Shaping a nanobody interface against a Sphingopyxis Rap1a domain protein

The starting design is a nanobody that lies across helices and an adjoining loop of its target, a Rap1a immunity protein domain-containing protein from Sphingopyxis. All structures and binding outcomes described here are computed predictions, not measurements.

Target sequence: MSVAAFLARAASVERLGPLALATPQGHRLKSEVIAAGKRYKARIDAQRKAGRKTTSCPPETGTLTPDQWLAHLRSYPAAARRSVSINTAFDALMKKRYPCPA

Starting nanobody: ELQLVESGGGLVQAGGSLTVSCAASGRTSDIIGMGWSRQAPGKERELVAGIINKDRTIYADTVKGRFTISRDNAKNTLYLQMNSLKPEDTAMYYCAAALDYDFGDDDLYWGQGTQVTVSG

Computed backbone of the complex, before any changes:
């Protein structure tokens, strides 16, 4: 799913705030973000197992709000949103939030 | 944690009225939104009404003007007054409560539902 597709679908449930997850569309969008997080975690774990530097350094436990996620997606220029996947966007957000020590 | 128990469902004739209730117990002070969803046989669950931050109400277009959502904060009870009922309103009605606004697994709690059947 591209950033553009995610944002377009999110617009249909955005007015519902915390109740968006009580709708099928809100549930599907949450599932997409969770899947992106799982792929990111697997990539970080694989990098550690291979003895390589990780691309970002997440805490053991962290939180991500819909507002933080959507703000990050909206930070992409409109022309780029169709070309960036939510997986790529998630990785970029983690690198921004959790840079590794130099 | 948080428990939600619906009541007040039943059989009603088309054009009639019914009130369903949802009693909340446990972590009720953490609730930031409550609402009613319904699921008819063979259909996806549909959010029909909600209250966000104690005062902002929302309604699905299919029920607007016929249904009224309200909450008694002292009793931790959510109500749905359903007027001018139609056979299309026949569904299991579920109470929902949101306790936070992140991508955690405990974002949303559901009751077991109360059946509303509109005949005629």
């Amino acid at each position: 799913m591209s950033v553009a597709a995610f944002l377009a679908r999110a617009a249909s449930v955005e007015r519902l705030g915390p109740l968006a997850l009580a709708t099928p569309q809100g549930h599907r969008l949450k599932s997409e973000v969770i899947a992106a997080g799982k792929r990111y975690k697997a990539r970080i774990d694989a990098q550690r197992k291979a003895g390589r530097k990780t691309t970002s350094c997440p805490p053991e436990t962290g939180t991500l709000t819909p507002d933080q996620w959507l703000a990050h997606l909206r930070s992409y220029p409109a022309a780029a949103r169709r070309s960036v996947s939510i997986n790529t966007a998630f990785d970029a957000l983690m690198k921004k939030r959790y840079p590794c020590p130099a | 944690e948080l428990q939600l128990v619906e009541s007040g469902g039943g059989l009603v004739q088309a054009g009639g009225s019914l009130t369903v209730s949802c009693a909340a117990s446990g972590r009720t002070s953490d609730i930031i939104g409550m609402g009613w969803s319904r699921q008819a046989p063979g259909k996806e669950r549909e959010l029909v009404a909600g209250i966000i931050n104690k005062d902002r109400t929302i309604y699905a277009d299919t029920v607007k003007g016929r249904f009224t959502i309200s909450r008694d904060n002292a009793k931790n009870t959510l109500y749905l007054q359903m007027n001018s009922l139609k056979p299309e309103d026949t569904a299991m009605y579920y109470c929902a409560a949101a306790l936070d606004y992140d991508f955690g697994d405990d974002d949303l709690y559901w009751g077991q539902g109360t059946q509303v059947t509109v005949s005629g």

Residues are numbered sequentially along each chain, without an antibody numbering scheme. The binder's Ile32, Leu47, Ile52, Ile58, Ala98, Tyr101, Leu108 and Trp110 cover a largely nonpolar stretch of the target from Leu16 to Thr23. In CDR3, Phe103 settles among the target's Lys30, Val33, Leu64, Thr65, Pro66 and Trp69. The binder's Glu44 and Asp107 form salt bridges with target Arg28 and Lys30, respectively, and its Arg56 hydrogen-bonds to the backbone of target Arg15. Each trial is compared with the baseline, meaning the best design so far.

The first trial, Ile52Val, shortens a CDR2 side chain that rests against the target's Leu16, Pro18 and Leu19. One would expect this variant to bind about as tightly as the baseline, and it is not kept. Valine still reaches Pro18 and Leu19 but not Leu16, suggesting that the lost contact contributes little.

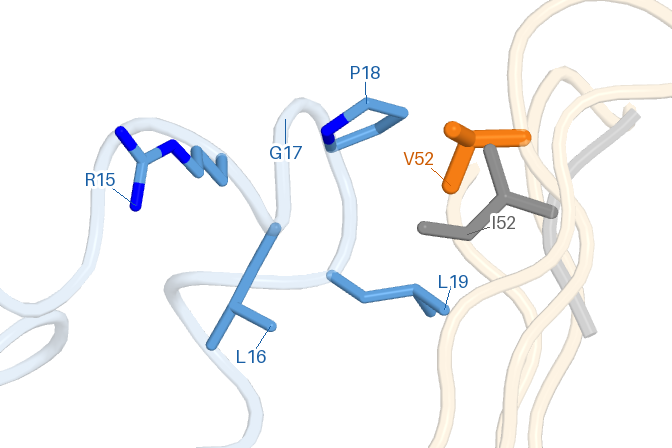
Ile52Val beside target Leu16, Pro18 and Leu19, with the old side chain in gray, the new one in orange and target residues in blue. In every panel, a dashed line is a polar contact in that particular model; the description keeps to bonds found in a majority of the models.

Ile58Val makes the same substitution at a CDR2 position that touches target Leu16. With it installed, the nanobody is predicted to be a roughly equivalent binder, so the baseline stands. Valine meets both Leu16 and Arg15 of the target, and the smaller branched side chain seems sufficient here.

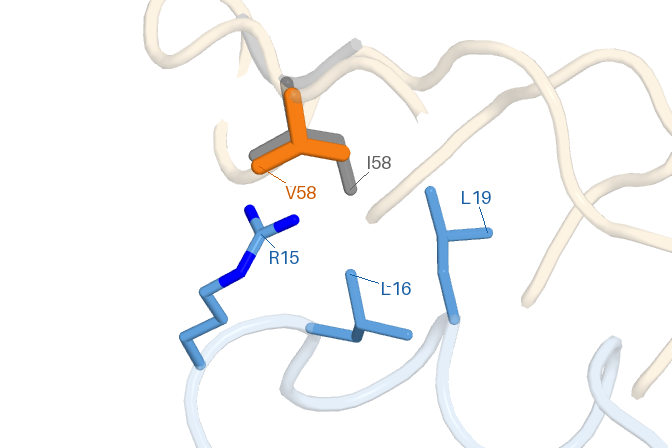
Ile58Val with target Arg15, Leu16 and Leu19.

Tyr101Trp enlarges a CDR3 ring that lies against the target's Gly17, Pro18 and Pro66. After this mutation the nanobody is expected to bind much as before, and tyrosine stays. Tryptophan keeps both prolines and exchanges Gly17 for target Leu21, while the binder's Glu44 loses its contact with target Pro24 and its salt bridge to Arg28. Aromatic faces pack well against proline rings, which may explain why either residue serves.

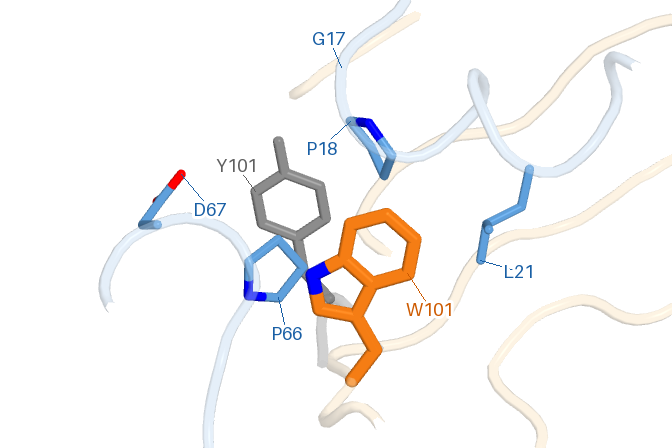
Tyr101Trp among target Gly17, Pro18, Leu21 and Pro66.

In CDR1, Ile32Leu moves the branch point of a side chain touching target Pro18. Predicted binding is essentially preserved in the mutant, which is set aside. Leucine touches the same proline, so this contact appears to tolerate either shape.

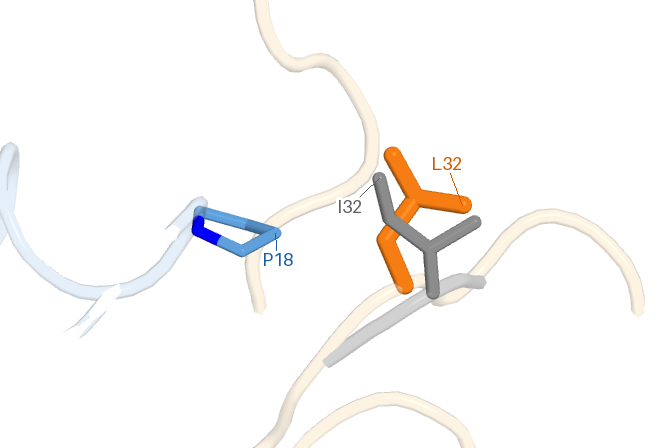
Ile32Leu next to target Pro18.

Ile52Leu returns to the CDR2 isoleucine that contacts target Leu16, Pro18 and Leu19. The modelled interaction is largely undisturbed by the change, and the baseline remains. Like valine, leucine holds Pro18 and Leu19 while giving up Leu16, which supports the view that several aliphatic residues fit position 52.

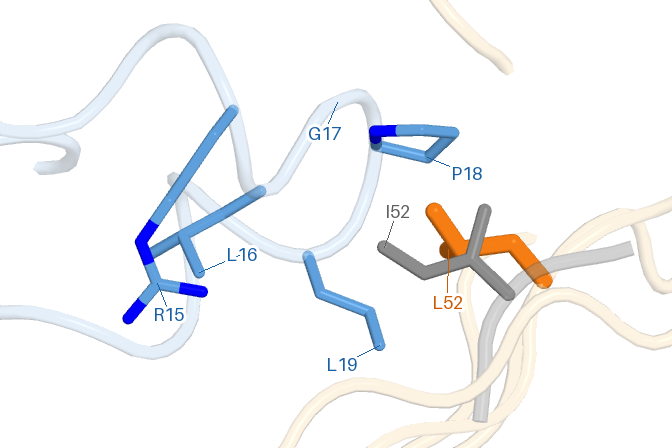
Ile52Leu alongside the target segment from Arg15 to Leu19.

Gly35Met puts a long side chain on a CDR1 glycine that only grazes target Leu19. The variant is expected to lose affinity and is discarded. It cannot be placed reliably on the target, so no new contacts can be read. Methionine may crowd the interface or disturb the nanobody's own packing, but both explanations are conjecture.

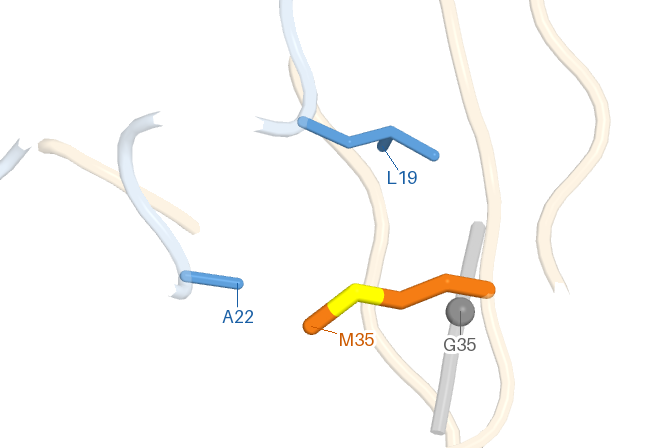
Gly35Met with target Leu19 and Ala22.

Ala98Met lengthens a CDR3 residue in contact with target Pro18. Compared with the baseline, one would expect about equally tight binding, and alanine is retained. Methionine reaches target Leu21 as well as Pro18, but the salt bridge between binder Asp107 and target Lys30 disappears. The gain and the loss may offset each other.

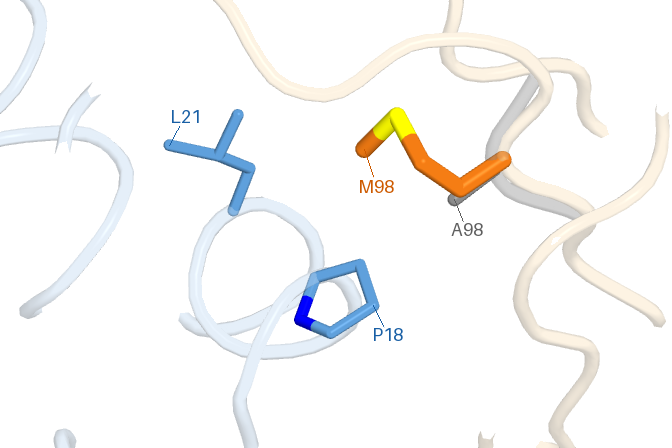
Ala98Met near target Pro18 and Leu21.

Gly33Ala adds a methyl group to another CDR1 glycine that just brushes target Leu19. With alanine installed, the design is predicted to be a superior binder and becomes the baseline. Ala33 sits against target Pro18 and Leu19. Around it, binder Ile52 releases those same residues, Glu44 leaves target Pro24, and Leu47 gains target Ala22. The methyl probably fills a small nonpolar gap and lets the nanobody seat a little differently.

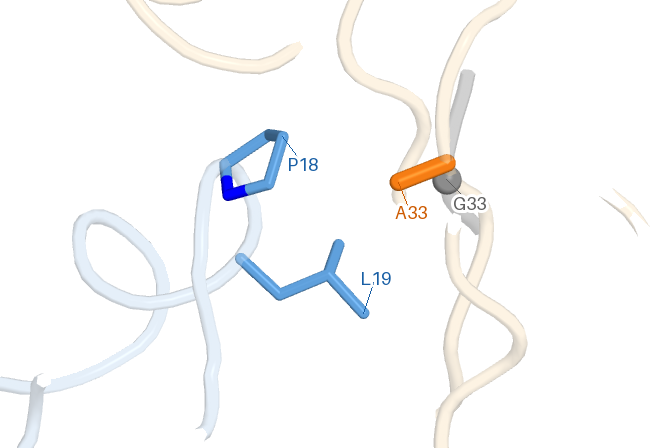
Gly33Ala facing target Pro18 and Leu19.

Asp100Ser removes a CDR3 charge from a position in marginal contact with target Pro18. Afterwards the nanobody is predicted to bind about as well as the Ala33 baseline, and the mutation is not adopted. Serine is just as peripheral, so neither side chain seems to contribute much to the interface.

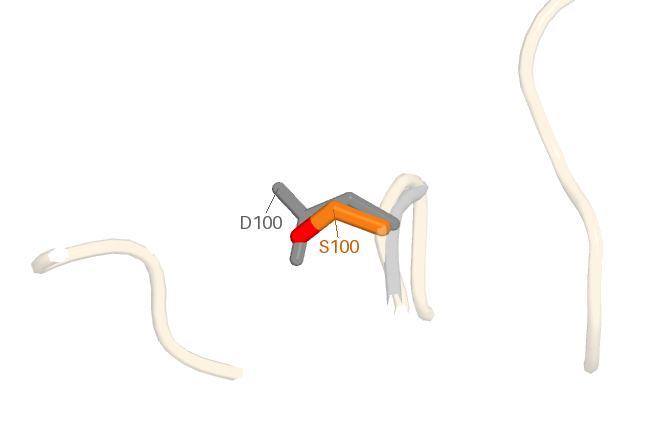
Asp100Ser, with no target residue near enough to be drawn.

Asp105Gly removes the side chain of a CDR3 aspartate that scarcely reaches target Lys30. In this mutant, computed binding is enhanced, and Gly105 joins Ala33 in the baseline. The backbone at position 105 now hydrogen-bonds to Lys30. Glycine permits backbone angles that other residues disfavor, and it may let the loop turn a carbonyl toward the lysine. A nearby opposite charge is apparently worth less here than a well-placed hydrogen bond.

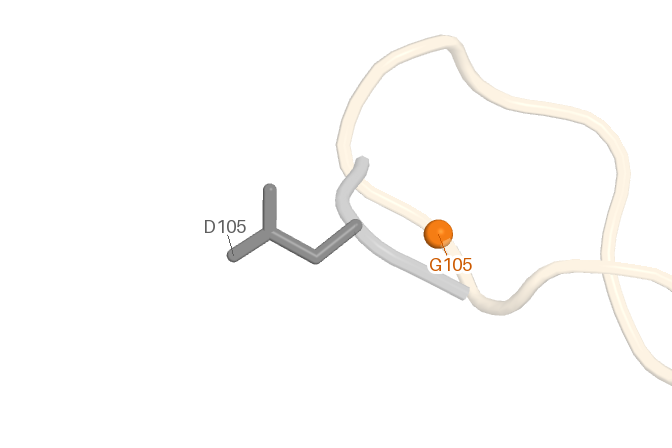
Asp105Gly, with the old binder overlaid on the new pose and no target residue close enough to be drawn.

Ile58Met places a flexible, unbranched side chain where isoleucine meets target Leu16. The predicted interaction is little affected, leaving the baseline as it is. Methionine also lies on Leu16. Taken with the valine result, this suggests that position 58 supplies a nonpolar contact without needing an exact fit.

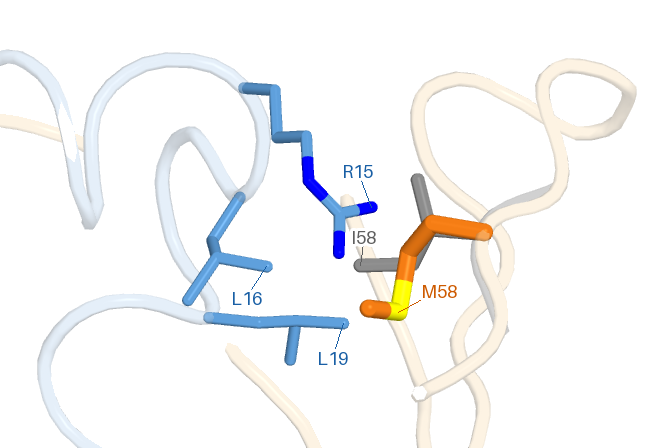
Ile58Met beside target Arg15, Leu16 and Leu19.

Asp107Ile replaces a CDR3 aspartate that, in the current baseline, makes only glancing contact with target Leu21, His27 and Lys30. One would expect the variant to bind far more weakly, and it is dropped. Isoleucine does rest against Leu21, so the contacts do not explain the loss. The aspartate may help through longer-range attraction to Lys30 or by supporting the shape of the loop.

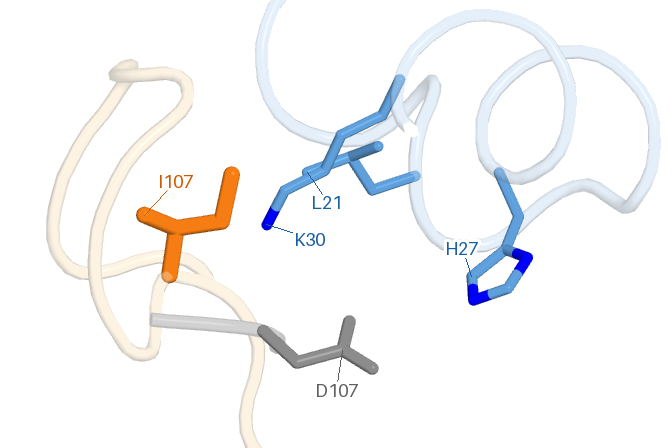
Asp107Ile with target Leu21, His27 and Lys30.

Tyr101Met exchanges the ring lying on target Gly17, Pro18 and Pro66 for a flexible chain. With methionine in place, the nanobody is predicted to be a much inferior binder, so tyrosine remains. Met101 only skims Pro66, and binder Leu47 loses target Ala22, although Asp107 regains its contact with target Leu21 and its salt bridge to Lys30. Since tryptophan is tolerated in the earlier trial, the position seems to need a broad aromatic surface spanning Pro18 and Pro66.

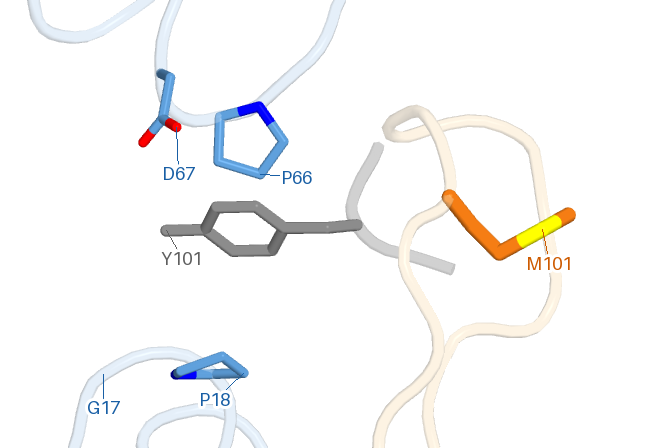
Tyr101Met among target Gly17, Pro18, Pro66 and Asp67.

Gly104Phe introduces an aromatic ring at a CDR3 glycine that has no consistent target contact in the baseline. After this mutation the nanobody is predicted to bind more tightly, and Phe104 is carried forward. The ring nestles against the target's Ile34, Leu64 and Phe90, while binder Asp102 gains a hydrogen bond to the backbone of Leu64. The benefit probably comes from burying a hydrophobic patch that glycine has no side chain to cover.

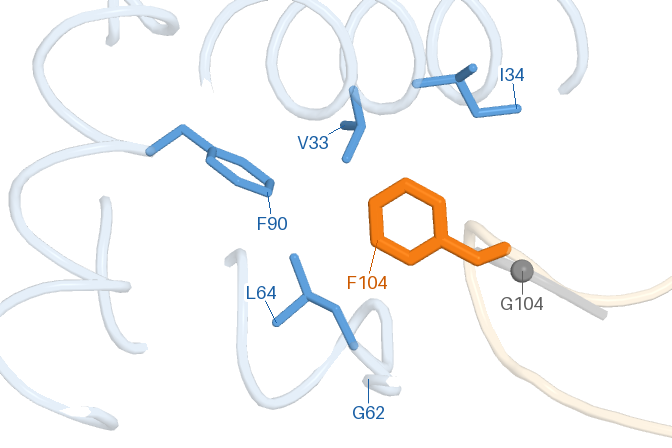
Gly104Phe with target Val33, Ile34, Leu64 and Phe90.

Phe103Arg puts a positive charge in place of the adjacent ring, which contacts target Lys30, Val33, Leu64, Thr65, Pro66 and Trp69 while its backbone hydrogen-bonds to that of Leu64. Predicted binding is greatly diminished, and the mutant is rejected. Arginine lies only against target Thr63. Binder Phe104 takes over the backbone bond and the contacts with Val33 and Thr65, but Tyr101 loses target Gly17, and Asp102 loses target Thr63 and its bond to Leu64. The mostly nonpolar pocket appears unsuited to arginine, and the loop seems to rearrange in response.

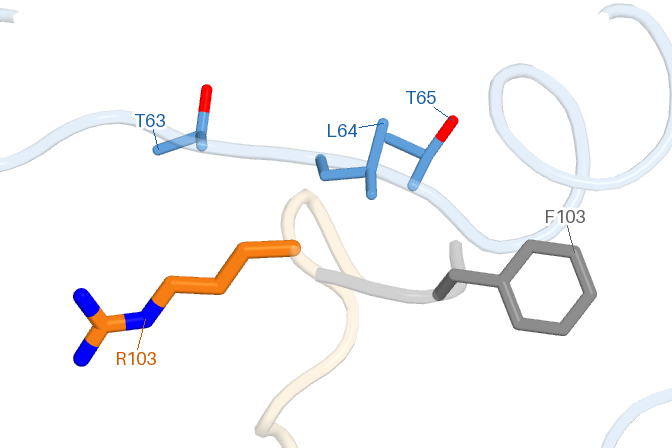
Phe103Arg near target Thr63, Leu64 and Thr65, with the old binder overlaid on the new pose.

Leu108Trp enlarges a CDR3 residue seated on target Leu21 and Ala22. The modelled interaction is severely undermined, and the baseline keeps leucine. Tryptophan retains both partners and adds target Leu19, but contacts shift elsewhere. Binder Leu47 moves from target Ala22 to Thr23, Ile52 leaves target Leu16, Gly105 loses its bond to target Lys30, and Glu44 returns to target Pro24 and Arg28. The bulky ring plausibly pushes the nanobody into a less favorable position.

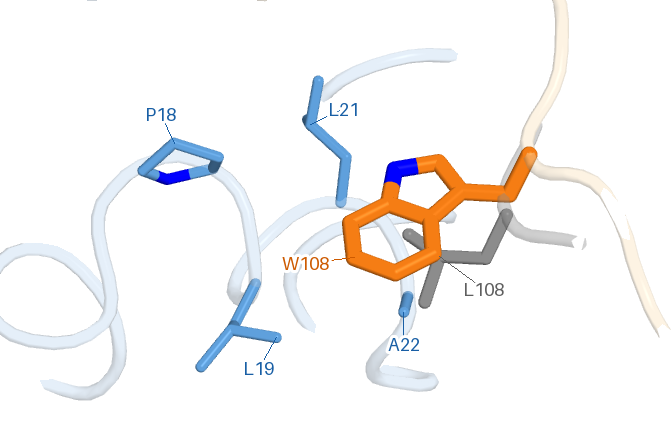
Leu108Trp against target Pro18, Leu19, Leu21 and Ala22.

Leu108Gln replaces the same leucine, on target Leu21 and Ala22, with a polar residue of similar size. The variant is expected to suffer a large loss of affinity and is not kept. Glutamine still touches both residues. Binder Leu47 again loses target Ala22, Glu44 again engages target Pro24 and Arg28, and Ala98 gains target Pro18. Burying an amide against nonpolar side chains is probably costly, and together with the tryptophan result this suggests that both size and hydrophobicity matter at position 108.

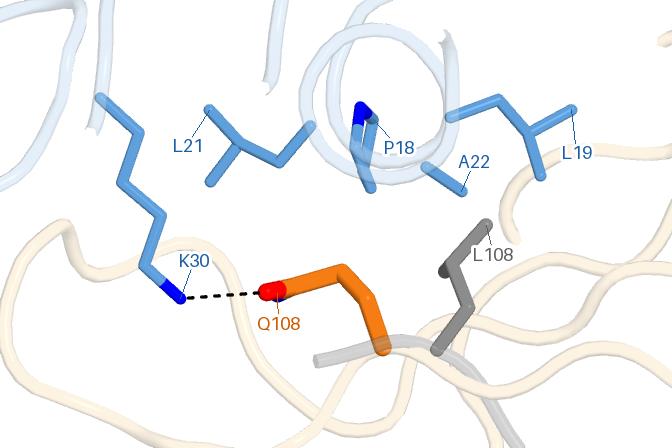
Leu108Gln with target Pro18, Leu19, Leu21, Ala22 and Lys30.

The best design overall is Gly33Ala + Gly104Phe + Asp105Gly. It is predicted to bind far better than the starting nanobody, and its interface is modelled with confidence.

Final nanobody: ELQLVESGGGLVQAGGSLTVSCAASGRTSDIIAMGWSRQAPGKERELVAGIINKDRTIYADTVKGRFTISRDNAKNTLYLQMNSLKPEDTAMYYCAAALDYDFFGDDLYWGQGTQVTVSG

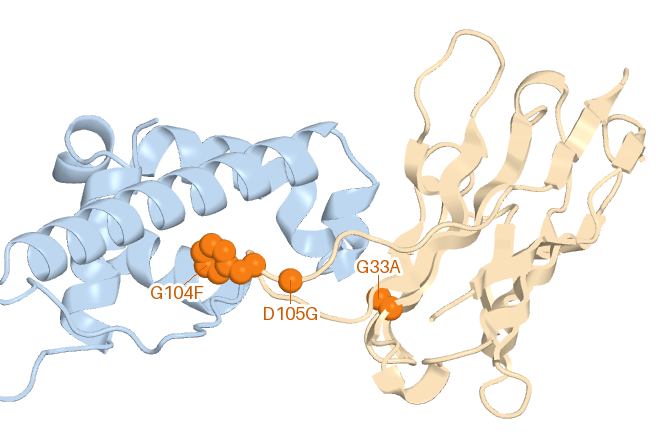
The final complex, with the target in pale blue, the binder in pale orange and the changes Gly33Ala + Gly104Phe + Asp105Gly as orange spheres.

For this target, the predictions favor an interface carried by aromatic residues in CDR3. Binder position 101 needs a ring across target Pro18 and Pro66, Phe103 fills the pocket bounded by target Val33, Leu64 and Trp69, and Phe104 covers target Ile34 and Phe90. Close nonpolar fits support these anchors, with Ala33 on target Pro18 and Leu19 and Leu108 on target Leu21 and Ala22. Near target Lys30, the preferred binder residues are glycine at 105, with its backbone hydrogen bond, and aspartate at 107, despite its faint contacts. Positions 32, 52, 58 and 98 accept the nonpolar alternatives tried, without clear gain.

The predictions argue against methionine at binder positions 35 and 101, arginine at 103, isoleucine at 107, and a bulky or polar residue at 108. They favor adding hydrophobic surface where the target leaves room for it, provided the aromatic anchors and the hydrogen bonds to target Leu64 and Lys30 stay in place.